User: A histidine on one helix of this target sits against the CDR2 of my starting nanobody. The target is a PEP-CTERM/exosortase system-associated acyltransferase from Rheinheimera.

Target sequence: MSLGFAANNAAVLTEQEQAVDVNKPWHHFLHYFQATQANSAQQKKRVYRLRHKVYCEELQFEPTRVGRLEQDNFDQRSVHIAVNHLASNTIAGTVRIVTSSDNHELLPIEQHFDNEWIDTSFAPQNFDRQHICEISRLAVPAEIRCATSLTPNALSAERSCSKLVAISLYLIAQITCLRAGRVHAYVMIEPALARALRRVGIHFIQIGKPIAFNGIRAPYYLDARTISSTLNADYLQLHTMLEAQLSDTLSNARPQLALCYSASQV

Starting nanobody: QVQLQESGGGLVQPGGSLRLSCAASGTIFRLNFMGWYRQAPGKERELVASILPGNDIFYAESVEGRFTISRDNVKNTLYLQMNSLKPEDTAMYYCRDLLRNSWGQGTQVTVSS

Co-folded model of the target and the binder:
């Protein structure tokens, strides 16, 4: 993960805190944006195209790819999340959740931090592989990060909601992890981003030393079950709305599948 | 699928009142994430009022203090009480289920000028 990616994410969260200028912005979010899982090959292709736009084209952290899709070996065992912009039918942001099914399927964080865990109580090796995940590859394009128009006539409320996309992606990832029974979530982020997320009420615990890798990044742990008790009131309202939206998406599937995810996996 | 049907529109004098209703039917649900929108001729559709769980309510500045959103989960009906109506309130009014992105067909409100 490159320095520009981590600095970009911290800047987005800082802009959201500074530039939210409408009352109760979570009332507006559903007017403009919709959270979904990218399950089909075509939906995933749109996600990989957005990652290419952000990582390869805007930030130039990765080389440009033939076909303009940014992918890696973790994508085949990941859940992909998209926040869609309704009026333009484009993806406003994406994040992925990397899973593990056995001891040979390492999380990206496990490849970077051998034998140097600060707090061994939270090391991935202490948990069943079915209960761990890593949140990575957050991509929010420049027009969303800078609150520029997605359409020529975007309202001030839409621009304010566009600034919430990055935090919404983290909240959706947490909801998705919890529903999958993968309550032990990891991130590899800059300490500045971890501090910004803490101000929102997302309390990542540092579990390893910072490393010099395109800036300074450290491994962090979150028990996904705790987020409702730590979020600021405003972001708790956003979380509740996002949780309801994701539950409605599952309710359009068979009810038995929805119950399996909600009742038995924590 | 949710089906939404608005009613209660009509012609009213400035300063008058109307109460719009939105009857919801279809799959079992609560009216937990609902909104009223309006579209005047030649203008874009705008949010007028919305209601989220815990009676978390938003009003557009142009209607605050004059309009009241409410819901009756027994009757599966969303309401918009509109008082002190102005000619600028003339529009087609739409009910929306925010989670399912479902719209009603609208009810016309005309405030005579």
């Amino acid at each position: 993960m490159s320095l520009g990616f981590a600095a970009n994410n911290a800047a987005v969260l800082t802009e959201q805190e500074q530039a939210v200028d409408v009352n109760k912005p979570w009332h507006h979010f559903l007017h403009y944006f919709q959270a979904t899982q990218a399950n089909s090959a075509q939906q995933k292709k749109r996600v990989y195209r957005l990652r290419h736009k952000v990582y390869c084209e805007e930030l130039q952290f990765e080389p440009t790819r033939v076909g303009r899709l940014e992918q890696d070996n973790f994508d085949q065992r990941s859940v992909h999340i998209a926040v869609n912009h309704l009026a333009s039918n484009t993806i406003a942001g994406t994040v992925r959740i990397v899973t593990s099914s056995d001891n040979h399927e390492l999380l990206p964080i496990e490849q970077h931090f051998d034998n140097e865990w600060i707090d061994t109580s939270f090391a991935p090796q202490n948990f069943d592989r079915q209960h761990i995940c890593e949140i990575s590859r957050l991509a929010v394009p420049a027009e969303i990060r800078c609150a520029t128009s997605l359409t020529p006539n975007a309202l001030s409320a839409e621009r304010s909601c566009s600034k919430l996309v990055a935090i919404s992606l983290y909240l959706i990832a947490q909801i998705t992890c919890l529903r999958a029974g993968r309550v032990h979530a990891y991130v590899m982020i800059e300490p500045a981003l971890a501090r910004a997320l803490r101000r929102v009420g997302i309390h990542f615990i540092q579990i390893g030393k910072p490393i010099a890798f395109n800036g300074i990044r450290a491994p962090y742990y979150l028990d996904a079950r705790t987020i409702s008790s730590t979020l600021n009131a405003d972001y708790l309202q956003l979380h509740t709305m996002l949780e309801a939206q994701l539950s409605d998406t599952l309710s359009n599937a068979r009810p038995q599948l929805a119950l399996c995810y909600s009742a038995s996996q924590v | 699928q949710v089906q939404l049907q608005e009613s209660g529109g009509g012609l009213v004098q400035p300063g008058g009142s109307l109460r719009l209703s939105c009857a919801a039917s279809g799959t079992i649900f609560r009216l937990n994430f609902m909104g009223w929108y309006r579209q005047a001729p030649g203008k874009e559709r705008e949010l007028v009022a919305s209601i989220l769980p815990g009676n978390d309510i938003f009003y557009a500045e142009s209607v605050e203090g004059r309009f009241t959103i409410s819901r009756d989960n027994v009757k599966n009906t969303l309401y918009l009480q509109m008082n002190s109506l102005k000619p600028e309130d003339t529009a087609m009014y739409y009910c929306r289920d925010l989670l399912r992105n479902s719209w009603g067909q609208g009810t016309q409100v005309t405030v005579s000028s």

How do they meet?

Advisor: Every structure and outcome here is computed, so effects on binding are plausible guesses rather than measurements. Numbering runs sequentially along each chain, not by an antibody scheme.

That histidine is target His27, contacted by binder Ser50, Leu52, Asp56 and Phe58. Nearby, binder Phe33 rests on target Met241 and Ala244. Salt bridges join binder Asp56 to target Lys24 and binder Arg100 to target Asp248.

User: Give a verdict on the binder change Phe58→Tyr: tighter, looser, or same binding?

Advisor: Much tighter, by prediction. In CDR2, Phe58 lies against target His27 and His28. Tyrosine keeps that packing, reaches target Asn23 and hydrogen-bonds to His28, plausibly through its added hydroxyl. Binder Leu47 also gains contact with target His27, while binder Asp56 loses a backbone hydrogen bond to it. This variant becomes the working design.

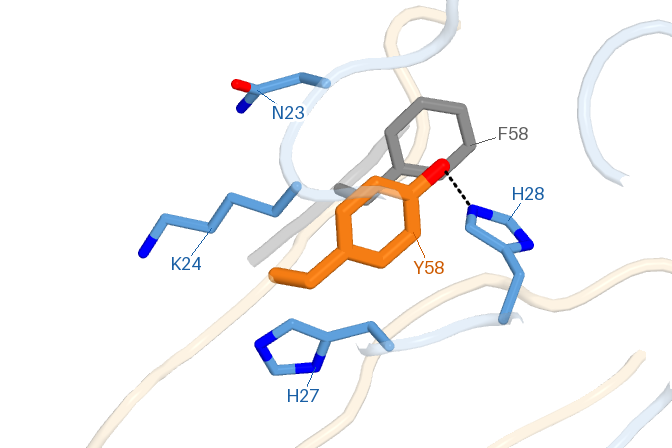
Phe58→Tyr, with the old side chain gray, the new one orange, and target Asn23, Lys24, His27 and His28 blue. The close-ups each come from a single predicted structure, whose polar contacts are dashed; the description keeps to bonds found in a majority of the models.

User: Say whether Phe29→Met raises binding.

Advisor: It doesn't; it lowers predicted binding. Neither side chain at this CDR1 position touches the target steadily, so the contacts don't explain the loss. The change is dropped.

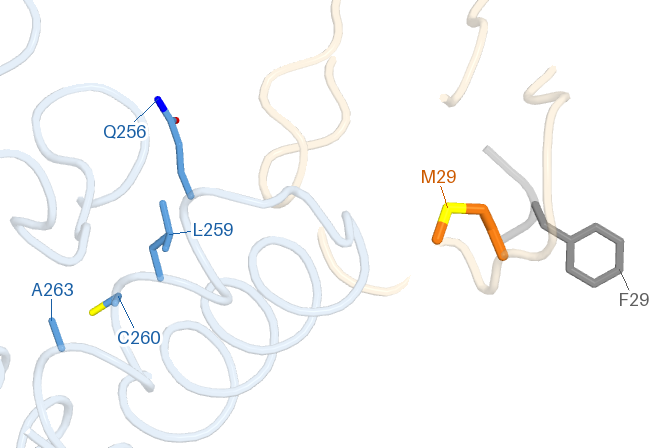
Phe29→Met, with target Gln256, Leu259, Cys260 and Ala263.

User: Does the variant with Phe29→Ser and Leu99→Ile outperform the working design at binding?

Advisor: Yes, it is predicted to outperform it. Binder position 29 still has no steady contact. In CDR3, Leu99 leans on target Gln245, whereas Ile99 meets target Met241, Ala244 and Asp248. Binder Phe33 also reaches target Thr240, and binder Asp56 gains a hydrogen bond to target Gln237. Isoleucine's earlier branching may suit this helical surface, but neither change is isolated. Both carry forward.

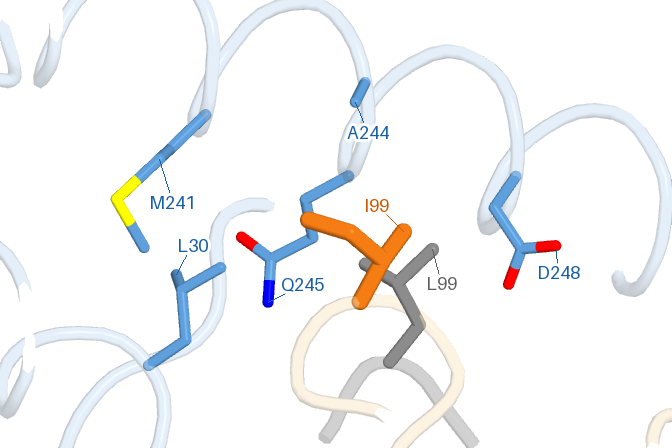
Leu99→Ile, with target Leu30, Met241, Ala244, Gln245 and Asp248.

User: Give a verdict on Phe33→Tyr with Tyr58→Phe: tighter, looser, or the same?

Advisor: Much looser, as modelled. In CDR1, Tyr33 keeps phenylalanine's contacts with target Met241 and Ala244 but loses Thr240. Binder Phe58 gives up target Asn23 and the hydrogen bond to His28. Binder Leu47 and Pro53 lose contacts too, although Tyr37 and Leu98 gain some. Either change could be responsible, and neither is kept.

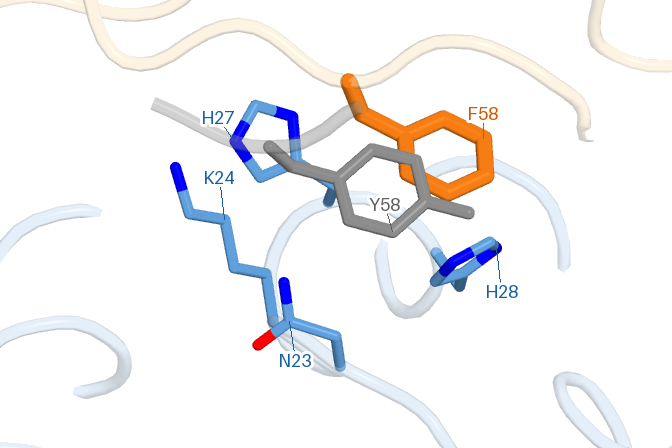
Tyr58→Phe, with target Asn23, Lys24, His27 and His28.

User: Say whether Arg100→Tyr raises binding.

Advisor: It doesn't; expected binding falls sharply. Arg100 in CDR3 forms a salt bridge with target Asp248, which neutral tyrosine cannot replace. Losing that charge pair is a likely cause, though the variant has no reliable placement on the target. Arg100 stays.

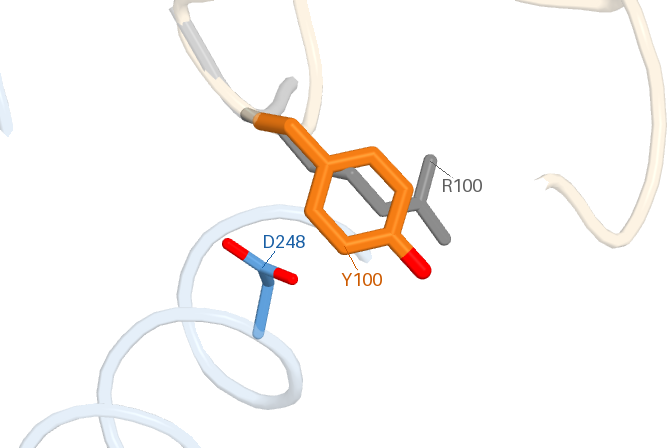
Arg100→Tyr laid onto the earlier design's pose, with target Asp248.

User: Does the variant with Phe33→Tyr and Asp56→Ser outperform the working design?

Advisor: No, it is predicted to underperform badly. Binder Phe33 covers target Thr240, Met241 and Ala244. Asp56 in CDR2 pairs with target Lys24 and hydrogen-bonds to target Trp26, His27 and Gln237. Serine lacks aspartate's charge and reach, and tyrosine brings a hydroxyl to a largely nonpolar patch, so either may hurt. The new contacts are too uncertain to read, and both changes are dropped.

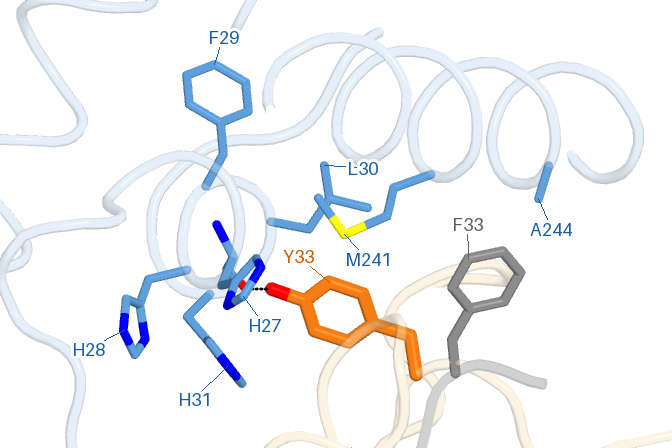
Phe33→Tyr, with target residues including His27, Leu30, His31, Met241 and Ala244.

User: Give a verdict on Tyr58→Phe alone: tighter, looser, or the same?

Advisor: Much looser, in the prediction. The ring still meets target His27 and His28, but the His28 hydrogen bond and Asn23 contact vanish. Binder Asp56 also loses packing against target Gln237, and binder Trp103 against target His31. This isolates the hydroxyl's value, and its removal could alone account for the earlier result alongside Phe33→Tyr. Tyr58 stays.

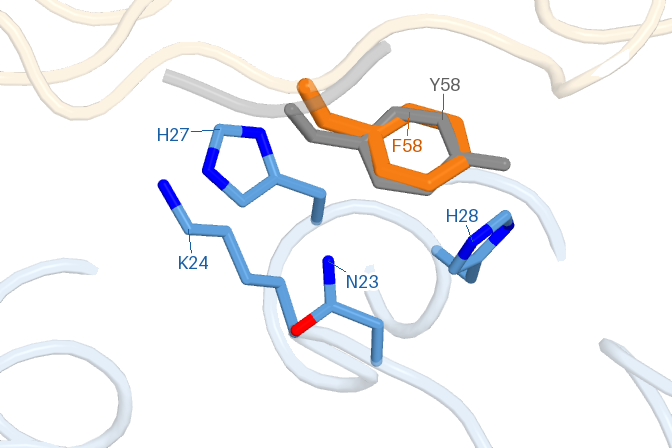
Tyr58→Phe, with target Asn23, Lys24, His27 and His28.

User: Say whether Leu98→Trp raises binding.

Advisor: It doesn't; it greatly lowers computed binding. Leu98 in CDR3 only grazes target His27 and Leu30. Tryptophan presses against both, but the nanobody shifts. Binder Arg100 loses its salt bridge, and binder Leu47 and Trp103 leave target His27 and His31, respectively. The bulky ring seems to gain local contact at the expense of the wider fit, so Leu98 stays.

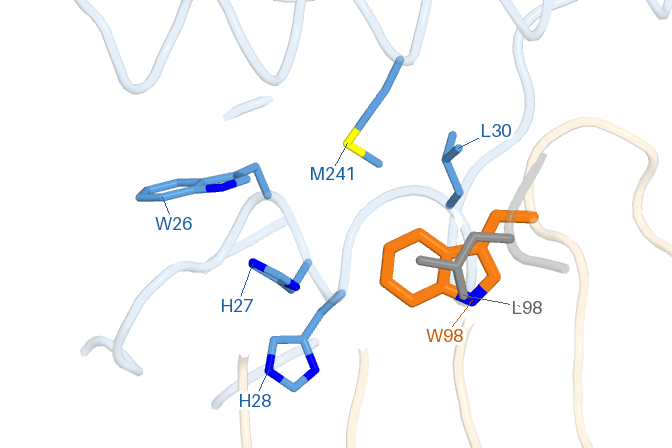
Leu98→Trp, with target Trp26, His27, His28, Leu30 and Met241.

User: Does the Asn101→His variant outperform the working design at binding?

Advisor: Yes, it outperforms it in the prediction. Asn101 in CDR3 has no steady partner, while histidine both lies against target Gln34 and hydrogen-bonds to it. Its larger polar ring probably brings this strand residue within reach, outweighing a hydrogen bond lost between binder Arg96 and the backbone of target Leu30. His101 joins the working design.

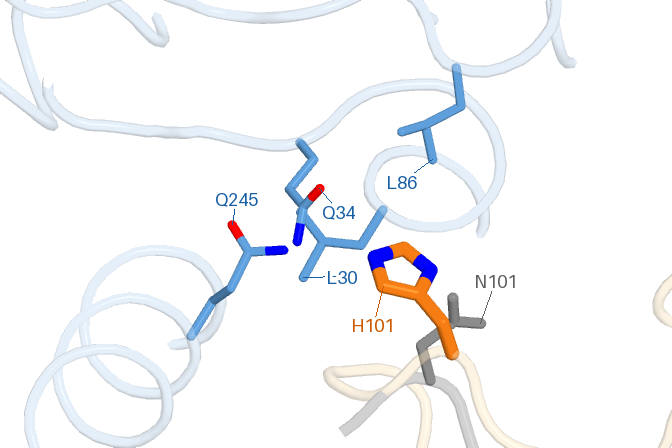
Asn101→His, with target Leu30, Gln34, Leu86 and Gln245.

User: Give a verdict on Tyr58→His: tighter, looser, or the same?

Advisor: Far looser, as computed. Binder Tyr58 now spans target Asn23, Lys24, His27 and His28, with its hydrogen bond to His28. Histidine can also hydrogen-bond, but may be too short to do so here. No dependable pose emerges to check that, and Tyr58 stays.

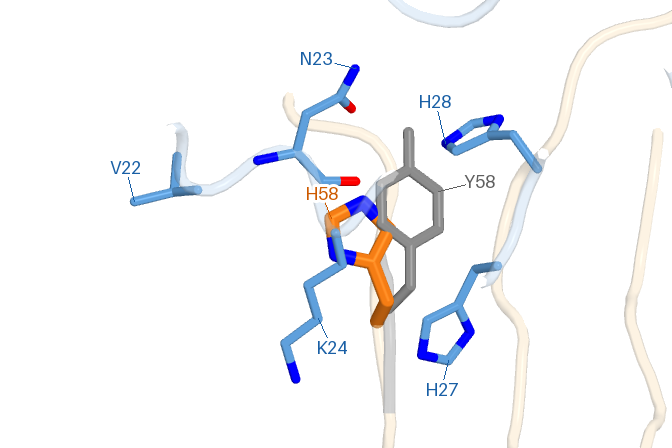
Tyr58→His laid onto the earlier design's pose, with target Val22, Asn23, Lys24, His27 and His28.

User: Say whether Leu52→Glu raises binding.

Advisor: It doesn't; predicted binding drops steeply. Leu52 in CDR2 nestles against target His27, Gln237 and Met241. The variant's position is unresolved, but a carboxylate there would probably shed water without finding a good countercharge. Leu52 stays.

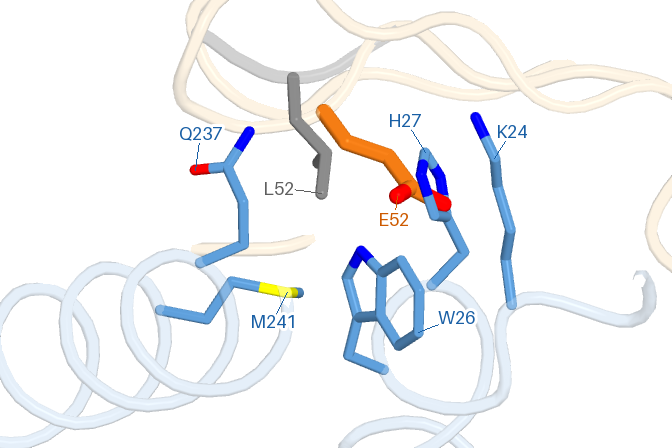
Leu52→Glu laid onto the earlier design's pose, with target Lys24, Trp26, His27, Gln237 and Met241.

User: Does the variant with Phe33→Glu and Ser50→Thr outperform the working design?

Advisor: No, it is modelled to underperform by a wide margin. Glutamate puts a charge where binder Phe33 covers target Thr240, Met241 and Ala244. Threonine adds a methyl that could crowd the hydrogen bond from Ser50, in CDR2, to target His27. The new arrangement is uncertain and the effects can't be separated. Neither change is kept.

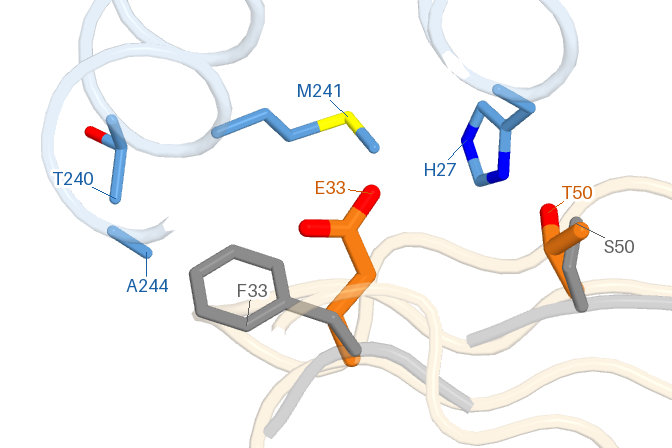
Phe33→Glu and Ser50→Thr laid onto the earlier design's pose, with target His27, Thr240, Met241 and Ala244.

User: Give a verdict on Ile57→Val with Leu98→Asn: tighter, looser, or the same?

Advisor: Much looser is the prediction. Ile57 in CDR2 makes a backbone hydrogen bond to target Lys24, which valine could in principle keep. Binder Leu98 merely brushes target His27, Leu30 and Met241. These contacts don't explain so large a loss, and the variant can't be placed reliably. Polar asparagine may suit that partly greasy spot poorly, but either change could matter. Both are dropped.

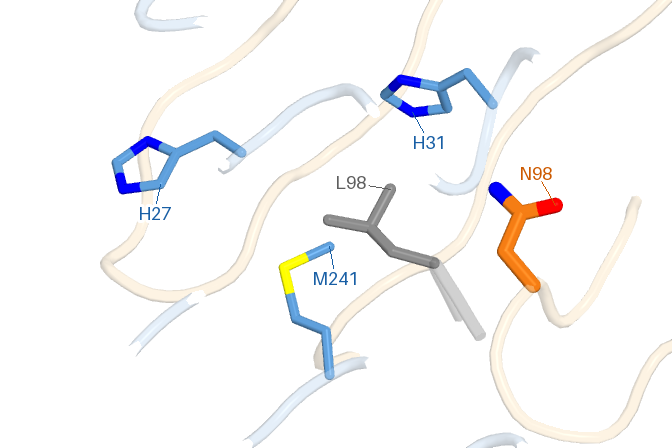
Leu98→Asn, with target His27, His31 and Met241.

User: Say whether Arg96→Ser raises binding.

Advisor: It doesn't; predicted binding is about flat. Arg96 in CDR3 hydrogen-bonds to target His31, while serine makes no lasting contact, which suggests that this bond adds little overall. The working design keeps Arg96.

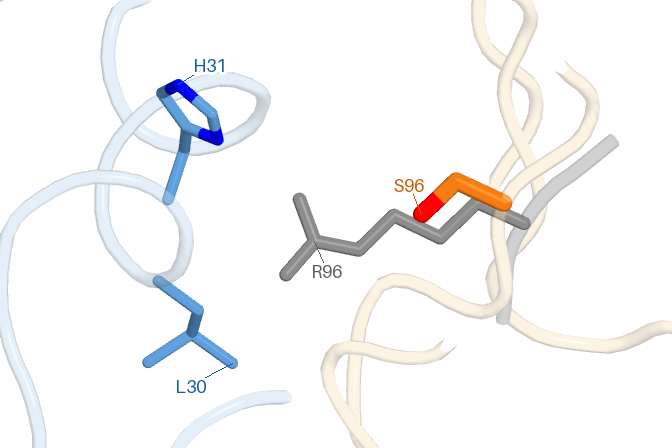
Arg96→Ser, with target Leu30 and His31.

User: Which design comes out best?

Advisor: The one carrying Phe29→Ser, Phe58→Tyr, Leu99→Ile and Asn101→His. It is predicted to bind far better than the start, with a confidently modelled interface.

Its sequence: QVQLQESGGGLVQPGGSLRLSCAASGTISRLNFMGWYRQAPGKERELVASILPGNDIYYAESVEGRFTISRDNVKNTLYLQMNSLKPEDTAMYYCRDLIRHSWGQGTQVTVSS

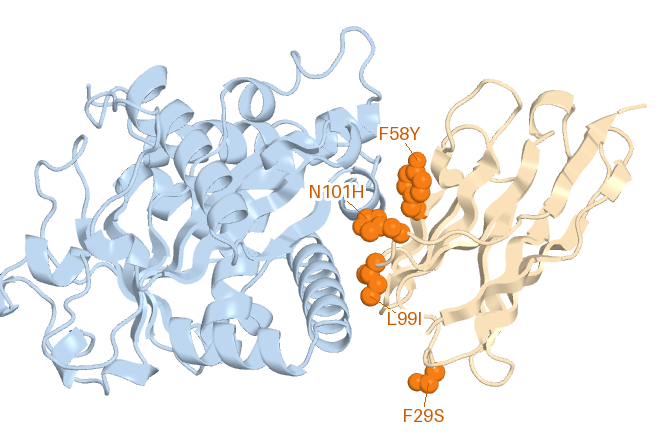
The whole final complex, with the target pale blue, the binder pale orange and the side chains that differ from the start as orange spheres.

User: What does this target want from a binder?

Advisor: Most clearly, the predictions favor tyrosine at binder position 58, offering a ring to target His27 and His28 and a hydrogen bond to His28. They also favor a nonpolar side chain at binder 52, a positive charge at 100 facing target Asp248, and histidine at 101 reaching target Gln34.

Binder Phe33 and Ile99 supply hydrophobic packing around target Ala244, while binder Ser50 and Asp56 supply polar bonds around target His27 and Lys24. Support for those choices comes only from paired changes. Binder Arg96 appears replaceable.

The predictions argue against phenylalanine or histidine at binder 58, a negative charge at 52, trading the charge at 100 for tyrosine, and tryptophan's bulk at 98, where leucine's light touch fares better.